# Designing a minibinder against a ferritin-like domain-containing protein

Target sequence: MANDAMRELYVAELRDLYNAETQLTKALPKMAKAASNSELRQAFEEHLRQTSEQVSRLEQIFEMLEEKPTGKKCLGMEGLVKEGAETMKEDYEGSIMDAALIGAAQRVEHYEIAGYGTVREFAELLGEDEHVPLLEQTLEEEKETDEKLTQLAEQINVQAQEEAEGEEEGEGAEETPRRRASGNRSRRAA

Starting binder: SLEEELARLLRELAEVDEDAYEAVISILEDYPDASIETRVAFVRRILRLAKAFNNGYFGDDEANQ

The 65-residue binder lies against a largely helical face of the target. Near and along its second helix, Asp17, Asp19 and Glu22 pair with target lysines, while Ile27 and Tyr31 lie by target Arg49. Its third helix contributes Phe42, Ile46, Leu49, Phe53 and two arginines.

All structures and effects here are computed, not measured. Each step changes the binder's parent sequence, the best design so far.

## Step 1: L49N/G59P

Problem: Leu49 rests against target Thr25 and Val55; Gly59 has no stable contact. What do asparagine and proline do?

Solution: The pair is predicted to strengthen binding and becomes the parent sequence. Asn49 touches target Thr22 and Thr25 and hydrogen-bonds to the Thr22 backbone, while binder Arg45 gains a salt bridge to target Glu59. These polar links may help, though proline could also stiffen its loop.

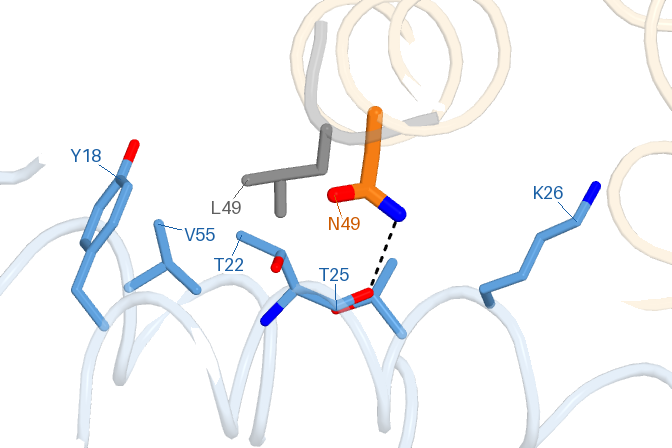
L49N near target Thr22, Thr25 and Val55, with the old side chain gray, the new orange and target residues blue. Here and below, any dashes link polar atoms that lie close in one sampled model; the text goes by what most predictions agree on, which may be fewer bonds.

## Step 2: E22D/I27K

Problem: Glu22 pairs with target Lys33, and Ile27 lies against target Glu45, Leu48 and Arg49. How does this variant fare?

Solution: It is expected to hurt greatly, and no reliable pose emerges. Lysine may be unwelcome in a nonpolar contact beside target Arg49.

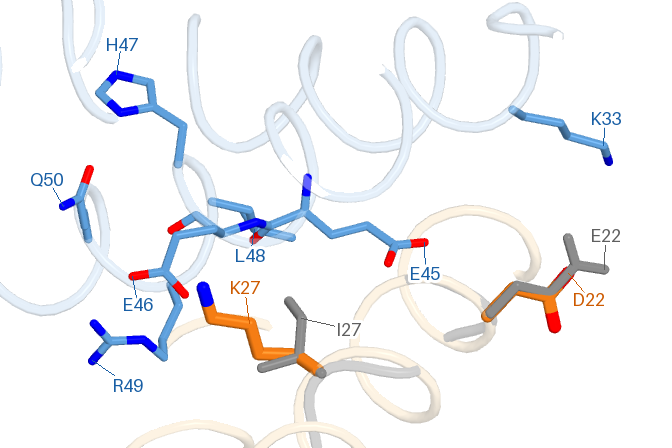
I27K/E22D overlaid on the parent pose, near target Lys33, Glu45, Leu48 and Arg49.

## Step 3: Y57S/P59R

Problem: Tyr57 grazes target Asn19 and Thr70; Pro59 has no lasting partner. Do these loop changes matter?

Solution: Predicted binding is essentially unchanged. Neither new residue engages the target, suggesting a tolerant loop.

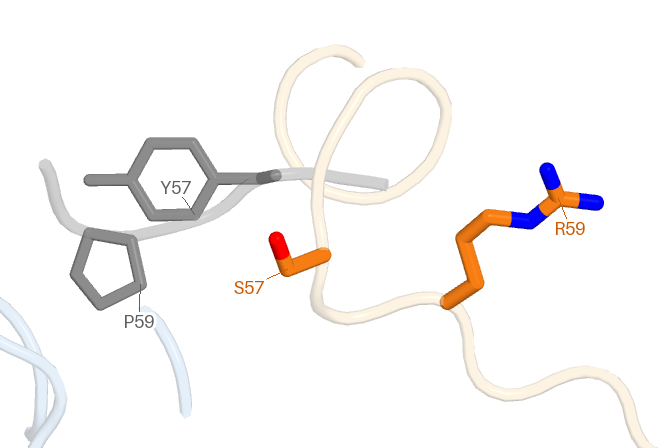
P59R/Y57S, with the old binder overlaid on the new pose and no target residue close enough to draw.

## Step 4: R45K/P59E

Problem: Arg45 lies along target Ser52, Val55 and Ser56 and pairs with target Glu59. Pro59 is free. What follows?

Solution: Little difference is predicted. Lys45 pairs with target Glu53 instead and hydrogen-bonds to Ser56, so either cation seems to find an acid.

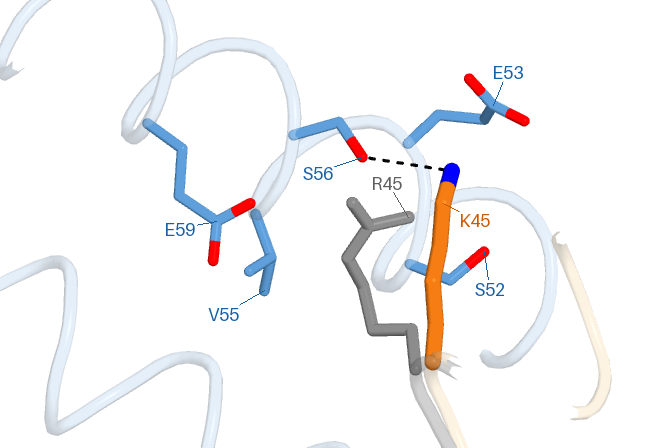
R45K near target Ser52, Glu53, Ser56 and Glu59.

## Step 5: A23K/F42L

Problem: Ala23 meets target Pro29, and Phe42 covers target Arg49 and Ser52. What happens when one grows and the other shrinks?

Solution: The combination is predicted to weaken binding sharply, leaving the pose uncertain. Lysine may crowd target Pro29, or leucine may replace the ring poorly.

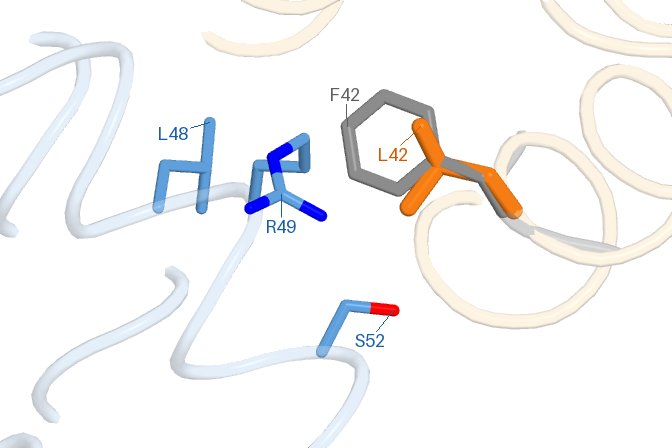
F42L overlaid on the parent pose, near target Leu48, Arg49 and Ser52.

## Step 6: F42W/I46V/P59S/N64F

Problem: Phe42 touches target Arg49 and Ser52, and Ile46 touches target Leu48. Pro59 and Asn64 lack stable contacts. What is the net effect?

Solution: These changes are expected to hurt badly. The binder shifts, Trp42 keeps only target Arg49, Val46 loses contact, and Asn49 loses its backbone hydrogen bond. Altered packing at 42 and 46 is a plausible cause.

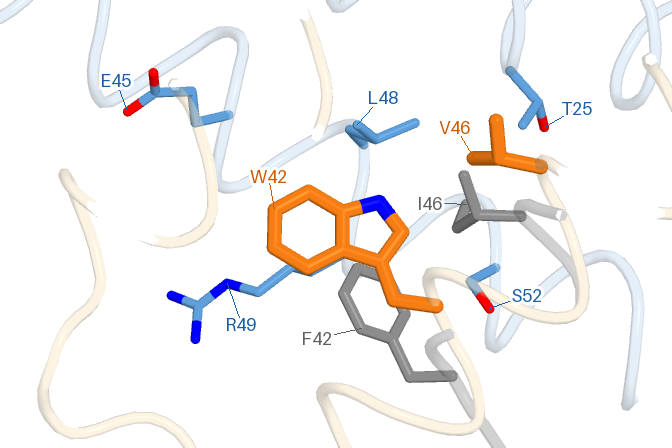
F42W/I46V near target Leu48, Arg49 and Ser52.

## Step 7: D19Q/D61Q

Problem: Asp19 touches target Pro29 and pairs with Lys30 and Lys33; Asp61 has no steady partner. What does neutralizing both do?

Solution: It is predicted to weaken binding greatly. Gln19 still touches both lysines but cannot form salt bridges, which likely explains the loss.

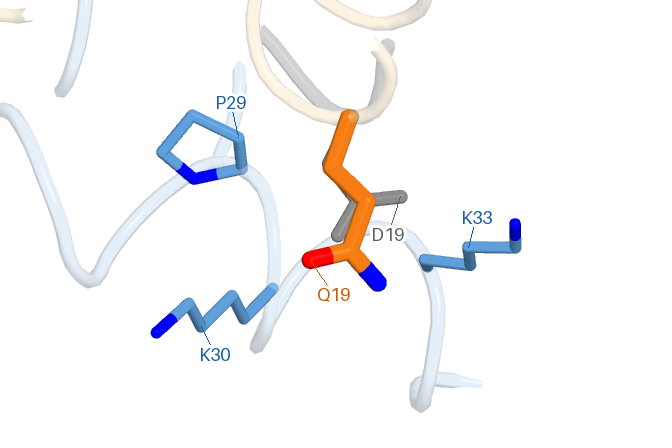
D19Q near target Pro29, Lys30 and Lys33.

## Step 8: D17K/D19R

Problem: Asp17 pairs with target Lys26, and Asp19 with target Lys30 and Lys33. What if both charges reverse?

Solution: The reversal is expected to hurt severely, with no dependable pose. Two cations facing three lysines probably turn attraction into repulsion.

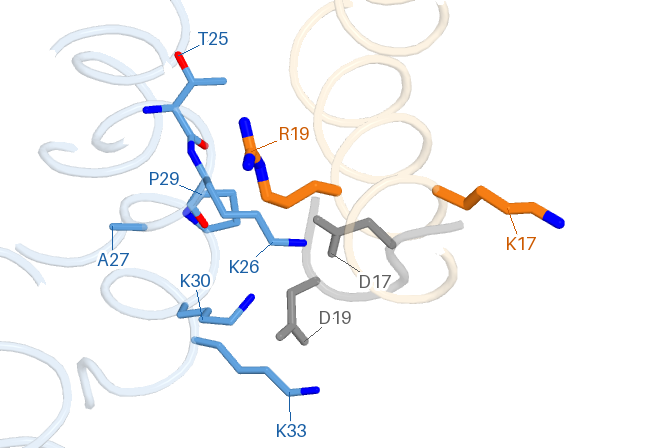
D19R/D17K overlaid on the parent pose, near target Lys26, Lys30 and Lys33.

## Step 9: F42V/D60E

Problem: Phe42 spans target Arg49 and Ser52, while Asp60 has no regular contact. How do valine and glutamate compare?

Solution: Together they are predicted to weaken binding substantially. Val42 reaches only target Arg49, and binder Tyr31 loses its hold on that arginine. Since Glu60 makes no steady contact, the missing ring is the likelier cause.

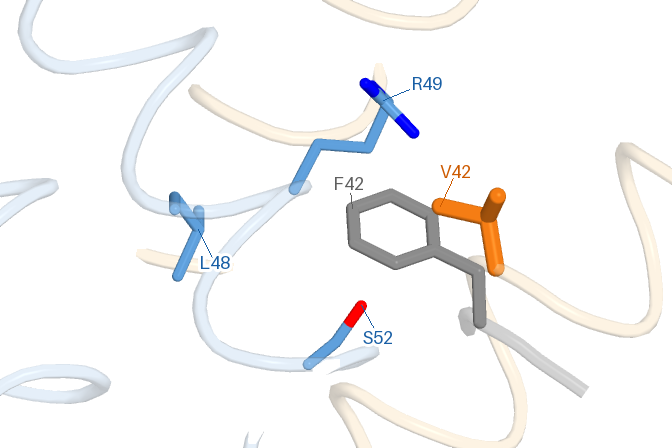
F42V near target Leu48, Arg49 and Ser52.

## Step 10: E22Y/D60G

Problem: Glu22 forms a salt bridge with target Lys33; Asp60 is unengaged. What does replacing these acids do?

Solution: Predicted binding stays about level. Tyr22 has no stable contact, and Gly60 only brushes the target loop around Gly71. The bridge appears dispensable, which points toward I27K in step 2.

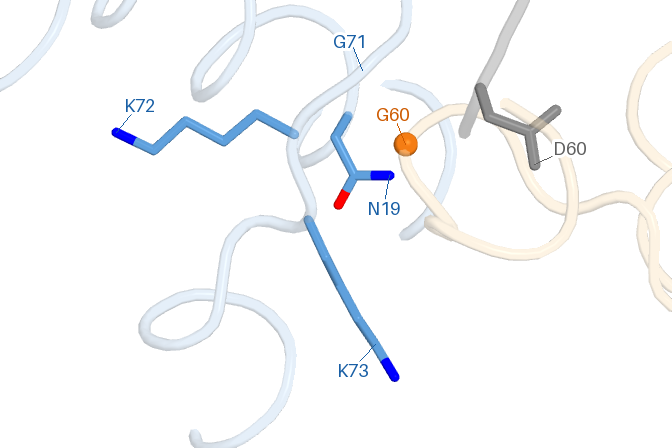
D60G near target Gly71, Lys72 and Lys73, with the old binder overlaid on the new pose.

## Step 11: A20K/I27T/R45E/R48A

Problem: Ala20 grazes target Pro29, and Ile27 meets target Glu45, Leu48 and Arg49. Arg45 and Arg48 both pair with target Glu59. What results?

Solution: The set is expected to hurt greatly and yields no trustworthy pose. Removing both cations and putting an acid near target Glu59 may be responsible, though the other changes could contribute.

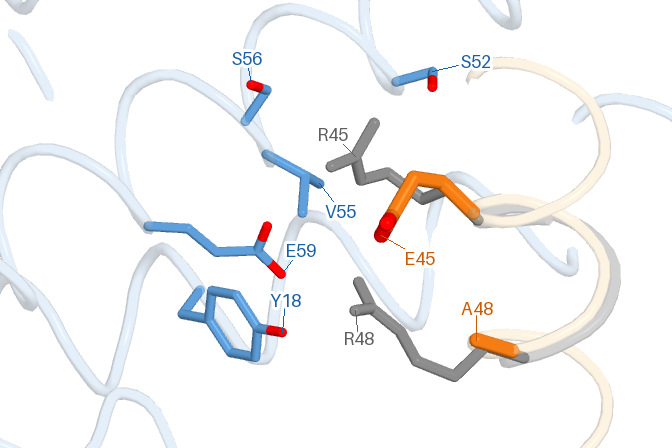
R45E/R48A overlaid on the parent pose, near target Ser52, Ser56 and Glu59.

## Step 12: I27V/D30R/Y31H/F58E

Problem: Ile27 touches target Glu45, Leu48 and Arg49, and Asp30 sits near that glutamate. Tyr31 hydrogen-bonds to target Glu46 and Arg49; Phe58 is free. How does this set fare?

Solution: It is predicted to strengthen binding and becomes the new parent sequence. Arg30 touches target Gln42 and pairs with Glu45 and Glu46. His31 preserves the hydrogen bonds, and binder Phe42 picks up target Leu48 as Val27 leaves it. Turning repulsion into attraction at 30 is the likeliest benefit, though untested alone.

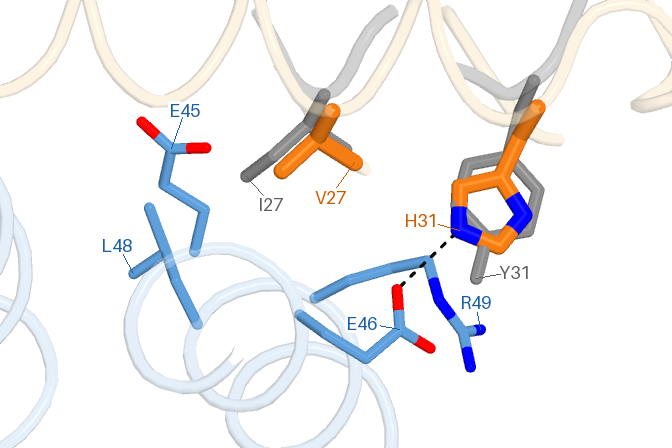
I27V/Y31H near target Glu45, Glu46, Leu48 and Arg49.

## Step 13: R30Y/F42W/F53A/Y57H

Problem: Arg30 pairs with target Glu45 and Glu46; Phe42 covers target Leu48, Arg49 and Ser52. Phe53 meets target Thr22, Gln23 and Lys26, and Tyr57 now hydrogen-bonds to target Asn19. What follows?

Solution: The changes are expected to hurt considerably. The pose moves, Tyr30 trades salt bridges for a hydrogen bond, and Ala53 retains only target Lys26. Trp42 bonds to target Glu53 but leaves Leu48 and Ser52. Several losses may add up.

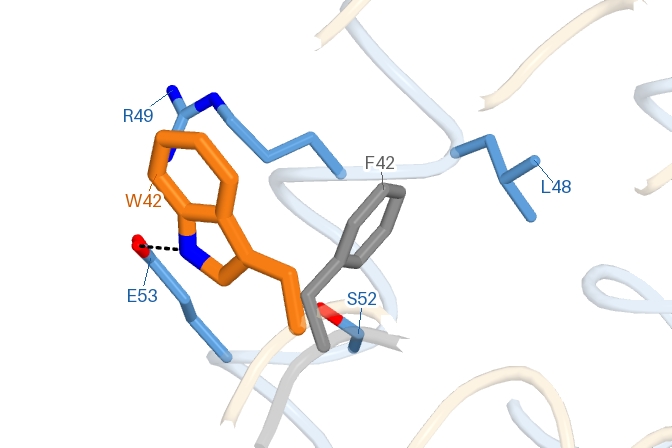
F42W near target Leu48, Arg49, Ser52 and Glu53.

## Step 14: S26Y/Q65S

Problem: Ser26 hydrogen-bonds to target Glu45; terminal Gln65 has no stable contact. What do tyrosine and serine do?

Solution: They are predicted to weaken binding markedly. Tyr26 leans on the glutamate without the hydrogen bond, the binder shifts, and Asp19 and Arg30 each lose a salt bridge. The ring is probably too bulky.

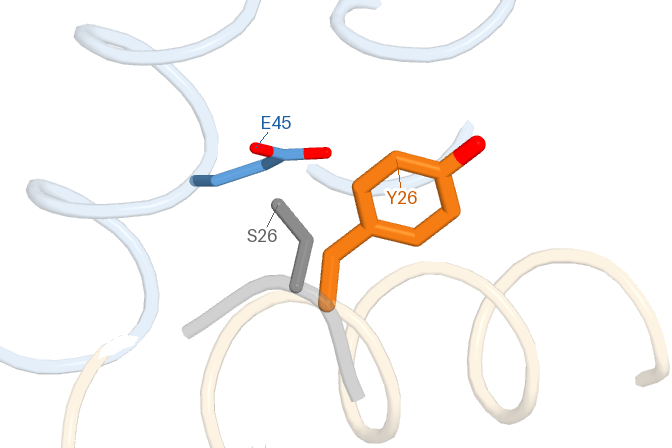
S26Y beside target Glu45.

## Step 15: A23S/N49L/F53V/P59G

Problem: Ala23 touches target Pro29, Asn49 bonds to target Thr22, and Phe53 covers target Thr22, Gln23 and Lys26. Pro59 now meets target Lys73. What is the effect?

Solution: Predicted binding hardly moves, so the parent sequence stays. Ser23 keeps its contact, Leu49 reaches target Val55, and binder Asn54 bonds to target Lys26. These gains may offset the lost backbone bond and the lost salt bridges of Asp17 and Arg45.

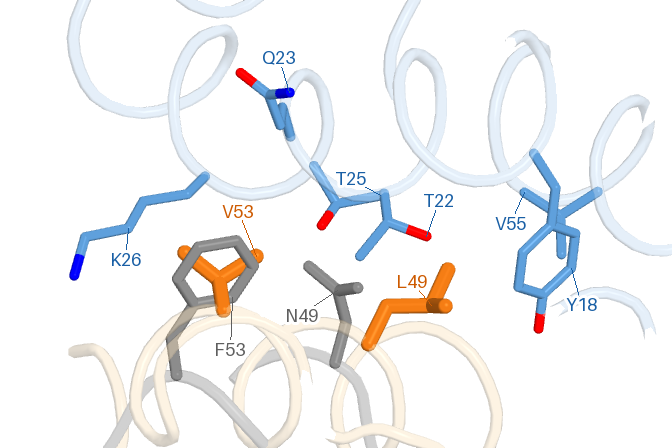
N49L/F53V near target Thr22, Thr25, Lys26 and Val55.

## What this target wants

The best design carries L49N/G59P and I27V/D30R/Y31H/F58E and is predicted to bind far more strongly than the start.

Final binder: SLEEELARLLRELAEVDEDAYEAVISVLERHPDASIETRVAFVRRILRNAKAFNNGYEPDDEANQ

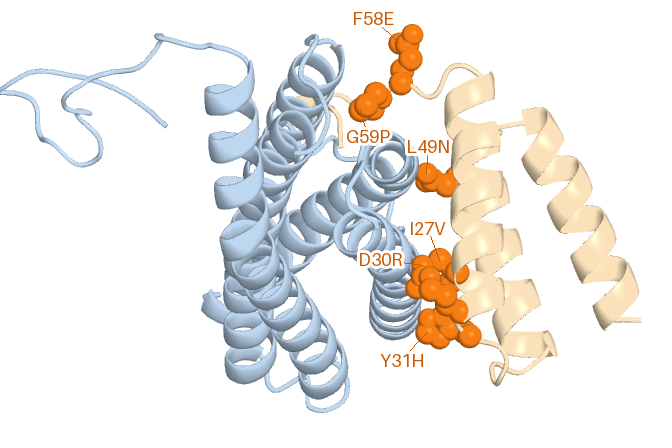
The final complex, target pale blue and binder pale orange, with changed side chains as orange spheres.

The predictions favor matched charges: acids at binder 17 and especially 19 for the target's lysines, arginine at 30 for target Glu45 and Glu46, and cations at 45 and 48 near target Glu53 and Glu59.

Between these, they favor phenylalanine at 42, isoleucine at 46, small residues at 23 and 26, valine or isoleucine at 27, and histidine or tyrosine at 31. Position 49 accepts asparagine or leucine, and 53 phenylalanine or valine, in the combinations tried. Positions 22, 57, 59 and 60 appear permissive.

They disfavor removing the charge at 19, reversing paired charges, adding bulk at 23 or 26, placing lysine at 27, and replacing Phe42. Because every step combines changes, these individual preferences remain inferences.